The target is the cyclic-phosphate processing Receiver domain-containing protein from Stanwilliamsviridae.

Target sequence: MRVWLDDLREAPDGWLWLTSSHAAINWLEWARMMNVHPQVWSFDHDLGGDDTSRIVVLWMCEHNFWPVECKVHSANPVGIEWLRGMIQRYAPEGTLK

Starting antibody Fv, with each chain numbered sequentially: VH: EVQLVESGGGLVQPKGSLKLSCAASGFDFSLSIMNWVRQAPGKGLEWVARIYSKSLNYVTYYADSVKDRFTISRDDSQSMLYLQMNNLKTEDTAMYYCVRVALPYWGQGTSVTVSS VL: DIQMTQSPASLSASVGETVTITCRASGNINVFLAWFQQKQGKSPQLLVYNANTLKDGVPSRFSGSGSGTQYSLKINSLQPEDFGSYYCQHGLGPSQTFGGGTKLEIK

Here is the predicted structure of the unmutated complex.
């Protein structure tokens, strides 16, 4: 399963398109209970209004439940640094691409 | 074994208040996203409120029908979920269920009757 | 919020028949859909999640299908214990909206 988390830019063909942190966390809660790890998760940082992907990465840290591969596709340089730094620090080695 | 046990239901007059409790065991409550769901007699299921974990800043959400009247809260040290219900209306009459989000586990429910 | 429209509201069928219950979402829910069974006097029990995955212990005569905005629960070869109410629920957004329910009565 490949997941595209972005409120504005459409997911690539064959990817699951999630548009908010709430949708992402709800999907991850179901995935964790089933022990189904996403193969790839690509994050935008800004998800509209005050919503961001930060709370999604915090959820992944809290539960130690990670996609096999994480990517960041944001245009926000501060957001990129935060997301990549957290994934690099807490996810298994090799998760961040 | 996951268990969710609701309590605090009863008969209350319109414009009254009631506080529901849910005792959780068998899982790490402090890491769980928790919900209240209700079912009016002979009716379907209606989601009421949700609260996130501490690390997710205890963010809360409410159904429009209960917004500004109901307050969801939790006590992680006691593994308790709460629903404070104020300004109750007859349409709030229902069985109230404590629900863990996905894979959902449901309690047995506590009955609330709002009647003159 | 995404609304769920469940049909039919009531369904009567004989033991051994096959029935289908449908849920339609007002927007794309990307297979974030669960099906619940509620027997009289009991709390709801999960049957299917992620649209088509059976929970462990659910008989194989139950199956879920669908994508996008259209989803179905199929019950093959109805048994007497299948009597009760059935609900869909989407997993997107904070509201976690349920369908209106389907009361399944055995003839």
């Amino acid at each position: 399963m490949r997941v595209w988390l972005d409120d504005l830019r459409e997911a690539p063909d064959g990817w699951l398109w999630l548009t908010s942190s709430h949708a992402a966390i709800n999907w991850l809660e179901w995935a964790r209970m089933m022990n189904v790890h996403p193969q790839v998760w690509s994050f935008d940082h800004d998800l509209g209004g005050d919503d961001t992907s930060r709370i999604v990465v915090l959820w992944m840290c809290e539960h130690n439940f990670w996609p096999v591969e994480c990517k960041v596709h944001s245009a926000n340089p501060v957001g990129i640094e935060w997301l990549r730094g957290m994934i690099q620090r807490y996810a298994p080695e090799g998760t961040l691409k | 074994e996951v268990q969710l046990v609701e309590s605090g239901g009863g008969l209350v007059q319109p414009k009254g208040s009631l506080k529901l409790s849910c005792a959780a065991s068998g899982f790490d409550f402090s890491l769980s996203i928790m919900n209240w769901v209700r079912q009016a007699p002979g009716k379907g299921l209606e989601w009421v409120a949700r609260i996130y974990s501490k690390s997710l800043n205890y963010v809360t959400y409410y159904a429009d029908s209960v917004k500004d009247r109901f307050t969801i809260s939790r006590d992680d040290s006691q593994s308790m979920l709460y629903l404070q219900m104020n300004n109750l209306k007859t349409e709030d009459t229902a069985m109230y269920y404590c629900v863990r989000v996905a894979l959902p586990y449901w309690g047995q429910g506590t009955s609330v009757t709002v009647s003159s | 919020d995404i609304q769920m429209t469940q049909s039919p509201a009531s369904l009567s069928a004989s033991v051994g028949e096959t029935v289908t219950i449908t849920c339609r979402a007002s927007g794309n829910i990307n297979v974030f859909l669960a099906w619940f069974q509620q027997k009289q006097g009991k709390s709801p029990q999960l049957l299917v999640y992620n649209a088509n995955t059976l929970k462990d212990g659910v008989p194989s005569r139950f199956s879920g299908s669908g994508s996008g905005t259209q989803y179905s629960l199929k019950i093959n070869s109805l048994q007497p214990e299948d009597f009760g109410s059935y609900y869909c629920q989407h997993g997107l957004g904070p509201s976690q909206t349920f369908g209106g329910g389907t009361k399944l009565e055995i003839k």

The structures and effects described here come from a computational model, so they are plausible predictions that no experiment has checked.

## Variant 1: CDR-H1 and CDR-L3

Are heavy-chain L31K and light-chain G91A likely to strengthen binding?

Result: No, they are probably neutral. Heavy-chain K31 packs against target E62, as the leucine did, and adds a hydrogen bond from its backbone to target H63. Light-chain A91 keeps the glycine's backbone hydrogen bond to target N26. The extra bond brings no evident gain, and the starting design remains the parent.

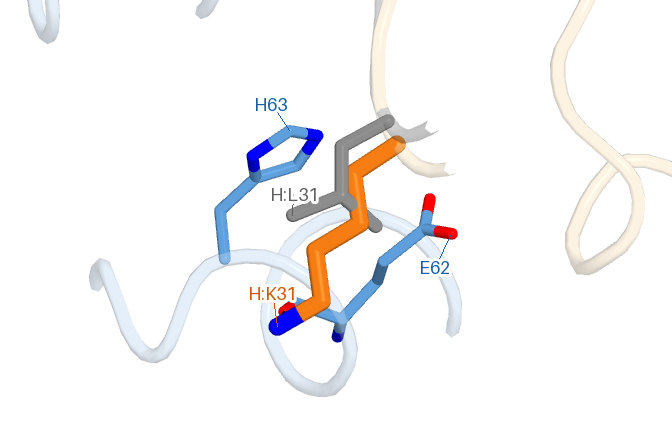
Heavy-chain L31K beside target E62 and H63, with the old side chain in gray, the new one in orange and target residues in blue. Dashes in these pictures mark polar contacts in a single prediction; the text follows the consensus of the predictions, so the two can differ.

## Variant 2: CDR-H1 and CDR-L1

Do heavy-chain I33V and light-chain F32Y strengthen or weaken the predicted complex?

Result: They weaken it. The shorter heavy-chain V33 hardly reaches target E29, which the isoleucine packed against. Light-chain Y32 adds a hydrogen bond to target W27 but gives up the phenylalanine's contact with target L16. Lost packing may outweigh the new bond, and neither substitution is kept.

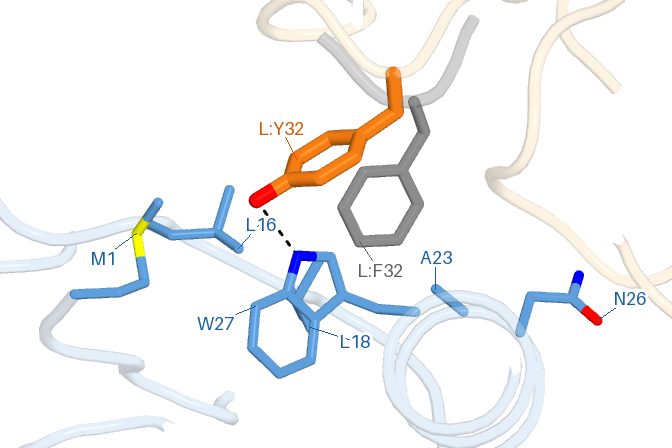
Light-chain F32Y among target L16, L18, A23, N26 and W27.

## Variant 3: two positions in CDR-L1

After light-chain N30R and F32L, is the binder expected to attach better than before?

Result: Yes, far better. Light-chain N30 packed against target L16 and hydrogen-bonded to the backbone of W17, whereas the longer arginine lies against target W17 and T19. Light-chain L32 keeps the contact with target W27 and trades L16 for L18 and A23.

Nearby, the backbone of light-chain L92 gains hydrogen bonds to target S20 and A23. Light-chain L46 picks up target W30, while heavy-chain I33 loosens from target E29. A branched leucine may fit this hydrophobic patch better than a flat ring, though the two substitutions share the credit. This becomes the parent.

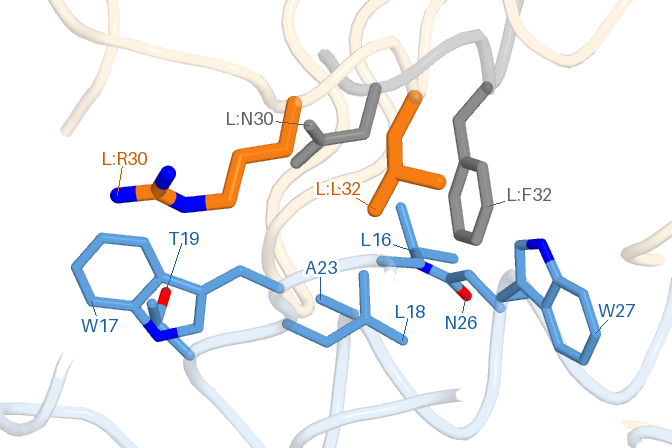
Light-chain N30R and F32L against target L16, W17, L18, T19, A23 and W27.

## Variant 4: CDR-H2 and CDR-L3

With heavy-chain R50M and light-chain G93S, would the modelled binder hold the target more firmly?

Result: No, much less firmly. Heavy-chain M50 packs against target H22 but cannot replace the arginine's hydrogen bond to target N26. Light-chain G93 grazed both of those residues, and the serine grazes only H22. Its neighbor L92 also loses its backbone bonds to target S20 and A23. Either substitution could be responsible, and both are dropped.

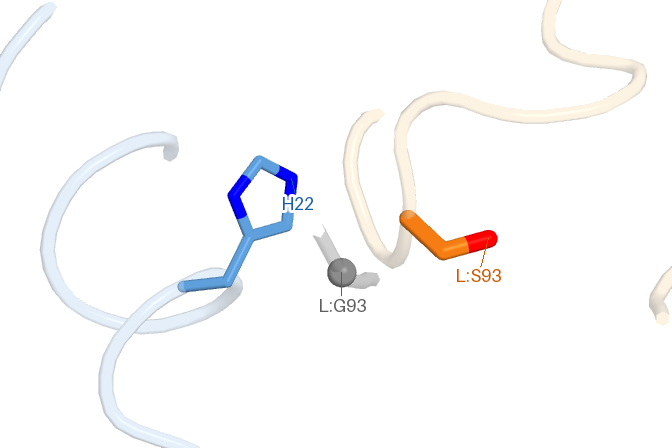
Light-chain G93S near target H22.

## Variant 5: CDR-H1 and CDR-L3

Do heavy-chain L31F and light-chain P94F leave the target more firmly bound than the parent does, as modelled?

Result: No, far less firmly. Heavy-chain position 31 still packs against target E62, but light-chain F94 mostly loses the proline's contact with target H22. Despite some new packing elsewhere, light-chain L92 loses its backbone bonds and L32 leaves target L18. Swapping a compact, rigid proline for a large ring may unsettle CDR-L3. The parent stays.

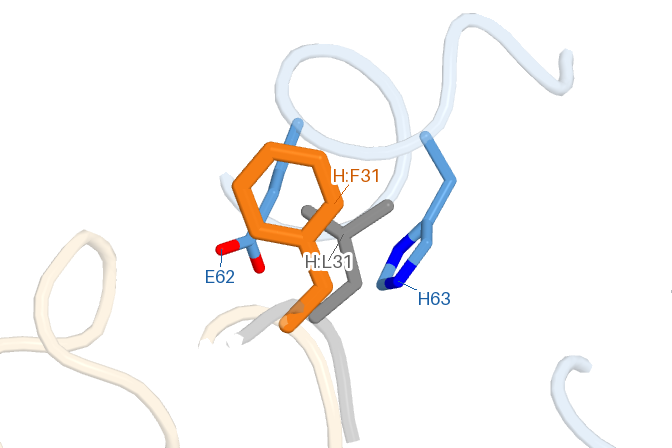
Heavy-chain L31F beside target E62 and H63.

## Variant 6: CDR-H2 and CDR-H3

Are heavy-chain S53R and A102R likely to strengthen binding?

Result: No, they probably weaken it greatly. In the parent, heavy-chain S53 hydrogen-bonds to target E62, and A102 sits lightly against target E29, W30 and M33. Arginine might seem a natural partner for those glutamates, but the model finds no reliable placement for this variant. Crowding is possible, though there are no contacts to confirm it. The pair is discarded.

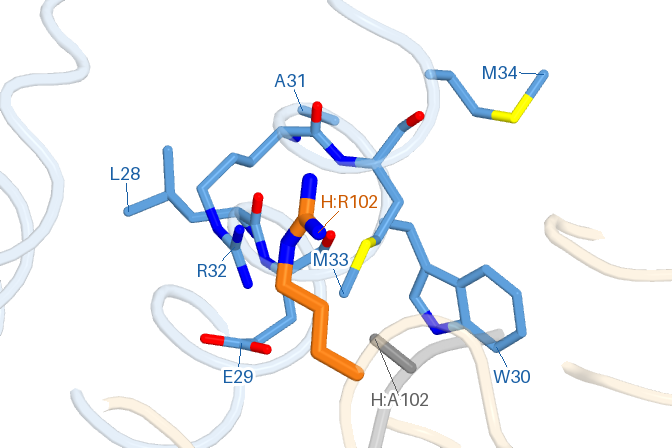
Heavy-chain A102R near target E29, W30 and M33, with the variant laid onto the parent's pose.

## Variant 7: two positions in CDR-L3

Do light-chain G91V and G93Y strengthen or weaken the modelled complex?

Result: They weaken it. Light-chain V91 keeps the backbone bond to target N26 and adds packing against N26 and W30. Target W30 also gains light-chain N50 as a partner, but loses light-chain L46 and heavy-chain P104. For all its size, light-chain Y93 only brushes target H22. Neither substitution carries forward.

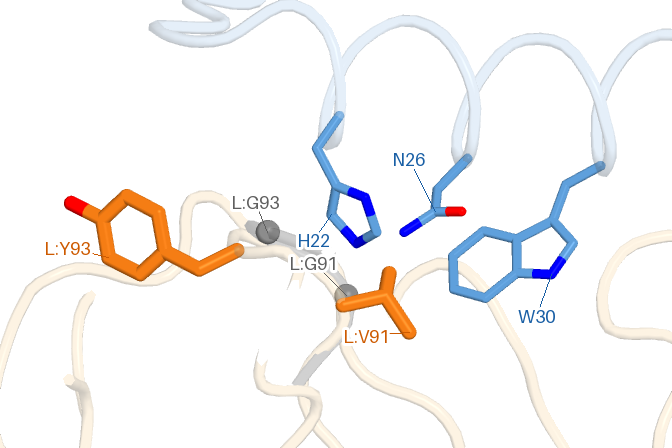
Light-chain G91V and G93Y near target H22, N26 and W30.

## Variant 8: two positions in CDR-L3

After light-chain G91V and P94A, is the binder predicted to attach better?

Result: No, about as before. Light-chain V91 again adds packing against target N26 and W30, with a similar exchange of partners around W30. Light-chain A94 preserves the proline's contact with target H22. Since valine is tolerated here, G93Y is the likelier liability in variant 7. The parent is unchanged.

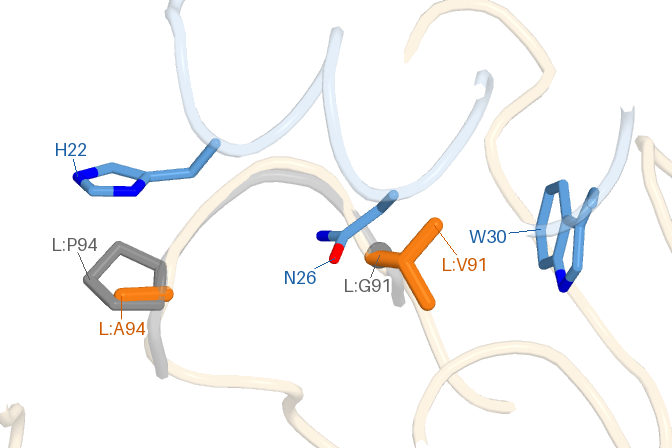
Light-chain G91V and P94A near target H22, N26 and W30.

## Variant 9: light-chain framework and CDR-L3

With light-chain Y49R and P94A, would the binder be expected to hold on more firmly?

Result: No, much less firmly. Light-chain Y49 packs against target W30 and M34, while the arginine keeps only M34. Light-chain A94 still meets target H22, but CDR-L1 loses its contacts with target W17 and L18. P94A was tolerated in variant 8, so suspicion falls on putting a charged, flexible side chain against a hydrophobic helix face. Both are dropped.

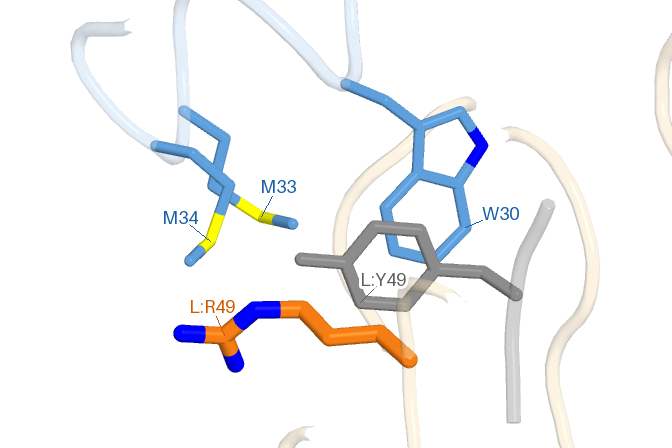
Light-chain Y49R against target W30, M33 and M34.

## Variant 10: CDR-H2 and CDR-L1

Compared with the parent, do heavy-chain S53A and light-chain R30N give a firmer predicted hold?

Result: No, a far weaker one. Without a hydroxyl, heavy-chain A53 loses the hydrogen bond to target E62, and nearby L56 comes away from target L58 and W59. The restored light-chain N30 only skims target W17 and T19, where the arginine packed. With two sites loosened at once, the blame cannot be divided. The parent stands.

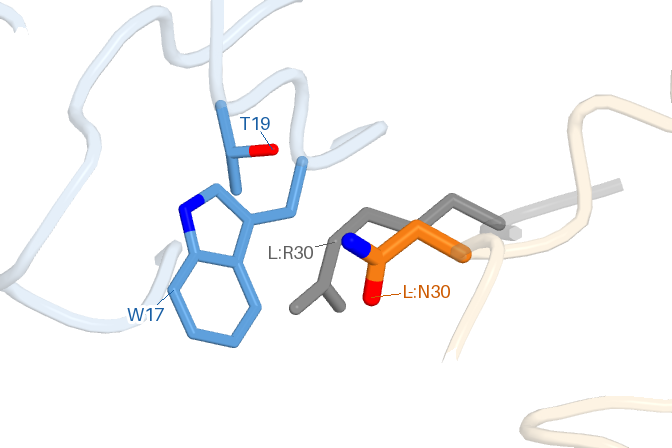
Light-chain R30N near target W17 and T19.

## Variant 11: CDR-H1 and light-chain framework

Are heavy-chain I33L and light-chain Y49R likely to strengthen binding?

Result: No, they probably weaken it. Heavy-chain position 33 stays marginal to target I25 and E29. This time light-chain R49 keeps target W30 and loses M34, and heavy-chain P104 again leaves W30. In both arginine variants it covers only part of what the tyrosine did, which suggests that the broad ring matters. Neither substitution is kept.

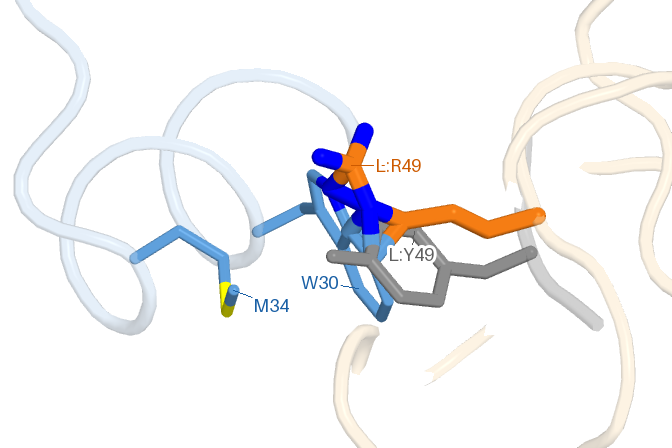
Light-chain Y49R beside target W30 and M34.

## Variant 12: CDR-H1 and CDR-L1

Do heavy-chain L31Y and light-chain L32Y strengthen or weaken the predicted complex?

Result: They weaken it sharply. The heavy-chain leucine packed against target E62, and the light-chain leucine against target L18, A23 and W27. With the tyrosines, the model cannot dock the binder confidently, so no new contacts explain the loss. Rings at these positions also accompanied losses in variants 2 and 5, hinting that neither site welcomes added bulk. The parent stays.

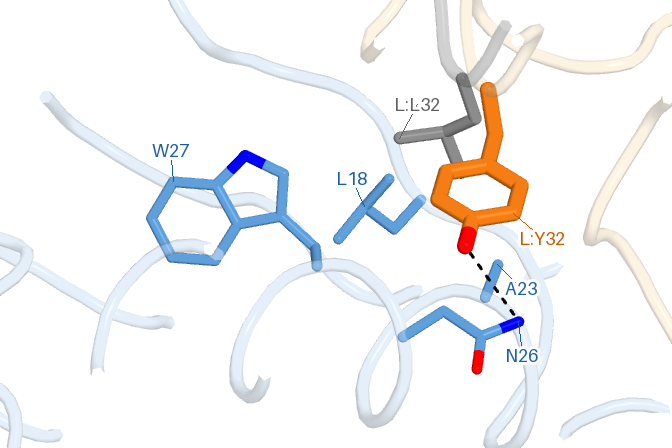
Light-chain L32Y among target L18, A23, N26 and W27.

## Variant 13: two positions in CDR-H2

After heavy-chain Y52F and L56Y, does the modelled binder attach better?

Result: No, far less well. Heavy-chain F52 packs against target I25 but lacks the hydroxyl that bonded to target H22. Heavy-chain Y56 keeps target I55 and W59, trades L58 for I25, and hydrogen-bonds to the backbone of W59. Farther off, heavy-chain P104 and light-chain L46 leave target W30. The new contacts apparently fail to make up for the old, and the pair is dropped.

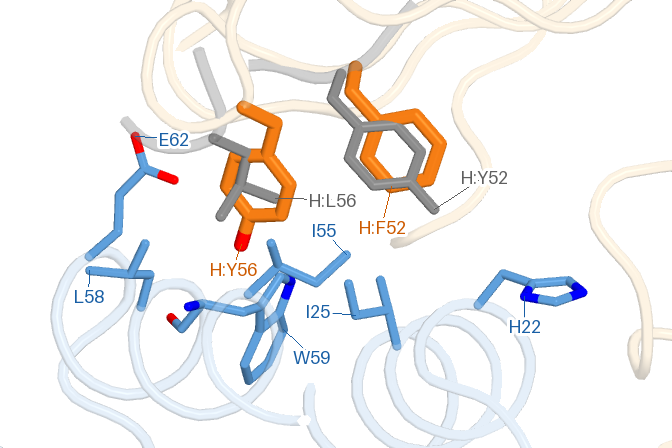
Heavy-chain Y52F and L56Y among target H22, I25, I55, L58 and W59.

## Variant 14: two positions in CDR-L3

With light-chain G93Q and P94N, would the predicted grip be firmer?

Result: No, it would be much weaker. Light-chain Q93, like the glycine, only grazes target H22 and N26. Light-chain N94 adds backbone and side-chain hydrogen bonds to H22 while still packing against it. However, the binder shifts, and heavy-chain Y52 loses its own bond to H22, while light-chain L32 leaves target L18. The local gain seems to cost the wider fit, so the parent remains.

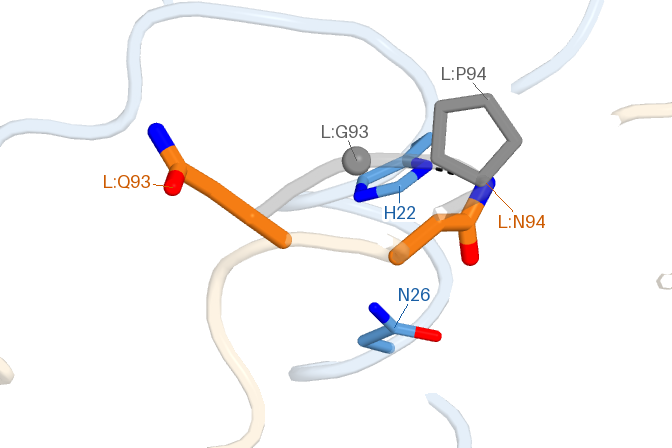
Light-chain G93Q and P94N near target H22 and N26.

## Variant 15: CDR-L1 and CDR-L3

Do light-chain R30L and G93S leave the target more firmly bound in the model than the parent does?

Result: No, far less firmly. Light-chain L30 gives up the arginine's packing against target W17 and T19 and merely brushes L16. Light-chain S93 makes no lasting contact, and L32 loses target L18. The arginine's reach may matter, and so may the backbone flexibility of glycine at light-chain 93, though neither is tested alone. Both substitutions are discarded.

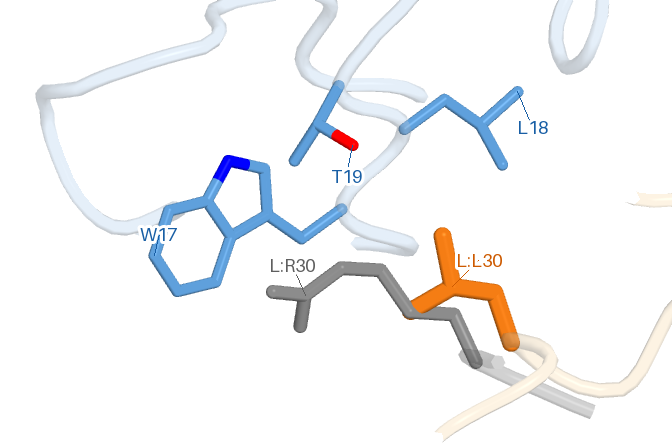
Light-chain R30L near target W17, L18 and T19.

## Variant 16: CDR-H1 and CDR-H3

Are heavy-chain L31K and V101A likely to strengthen binding?

Result: Yes, likely. As in variant 1, heavy-chain K31 retains packing against target E62 and adds a backbone bond to target H63. Its positive charge may also suit the glutamate. Heavy-chain A101 largely gives up the valine's contact with target E29. L31K was part of a neutral pair before, so the contacts do not settle where the gain comes from. This becomes the parent.

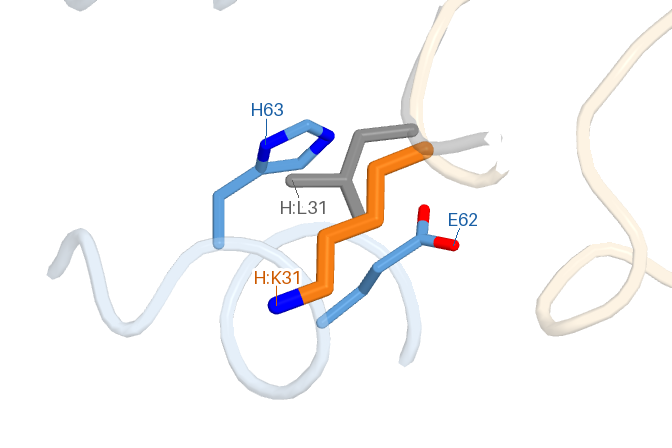
Heavy-chain L31K beside target E62 and H63.

## Variant 17: CDR-L2 and CDR-L3

Do light-chain K55V and G91A strengthen or weaken the modelled complex?

Result: They strengthen it. Light-chain A91 keeps the backbone bond to target N26 and now packs against N26 and W30, which it did not do in variant 1. Its methyl group may fill a small gap in this parent. Neither lysine nor valine at light-chain 55 contacts the target consistently, so any contribution there is probably indirect. Both substitutions are kept.

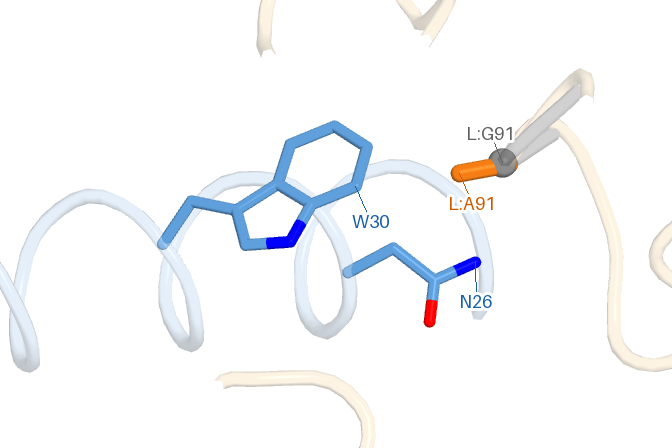
Light-chain G91A against target N26 and W30.

## The final design

Variant 17 is the best overall, with a confidently modelled interface and far better predicted binding than the starting design. It carries heavy-chain L31K and V101A, and light-chain N30R, F32L, K55V and G91A.

Final sequence: VH: EVQLVESGGGLVQPKGSLKLSCAASGFDFSKSIMNWVRQAPGKGLEWVARIYSKSLNYVTYYADSVKDRFTISRDDSQSMLYLQMNNLKTEDTAMYYCVRAALPYWGQGTSVTVSS VL: DIQMTQSPASLSASVGETVTITCRASGNIRVLLAWFQQKQGKSPQLLVYNANTLVDGVPSRFSGSGSGTQYSLKINSLQPEDFGSYYCQHALGPSQTFGGGTKLEIK

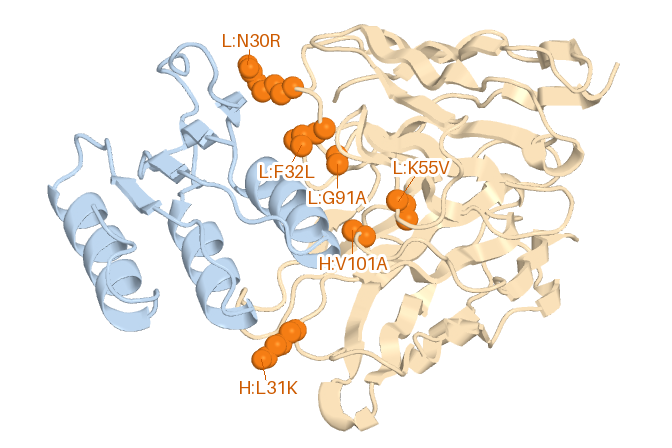
The final complex, with the target in pale blue, the binder in pale orange and side chains that differ from the start as orange spheres.

## What this target wants

Because substitutions came in pairs, these preferences are inferred. Along the target's W17 to W27 patch, the predictions favor a long arginine at light-chain 30 and a leucine at light-chain 32. Around target W30, M33 and M34, they favor the aromatic light-chain Y49, with a small alanine at light-chain 91 reaching W30.

At target H22 and N26, they favor keeping the hydrogen bonds from heavy-chain Y52 and R50 and from the CDR-L3 backbone. That loop fares best with glycine at light-chain 93 and proline, or perhaps alanine, at 94. On the helix from target I55 to H63, they favor hydrophobic packing by heavy-chain L56, hydroxyls at heavy-chain 53 and 55 for target E62, and lysine at heavy-chain 31, paired here with alanine at 101.

The predictions argue against aromatic rings at heavy-chain 31 or light-chain 32, arginine at light-chain 49, paired arginines at heavy-chain 53 and 102, and replacing light-chain G93. Above all, they favor a preserved overall fit over an extra hydrogen bond that displaces existing contacts.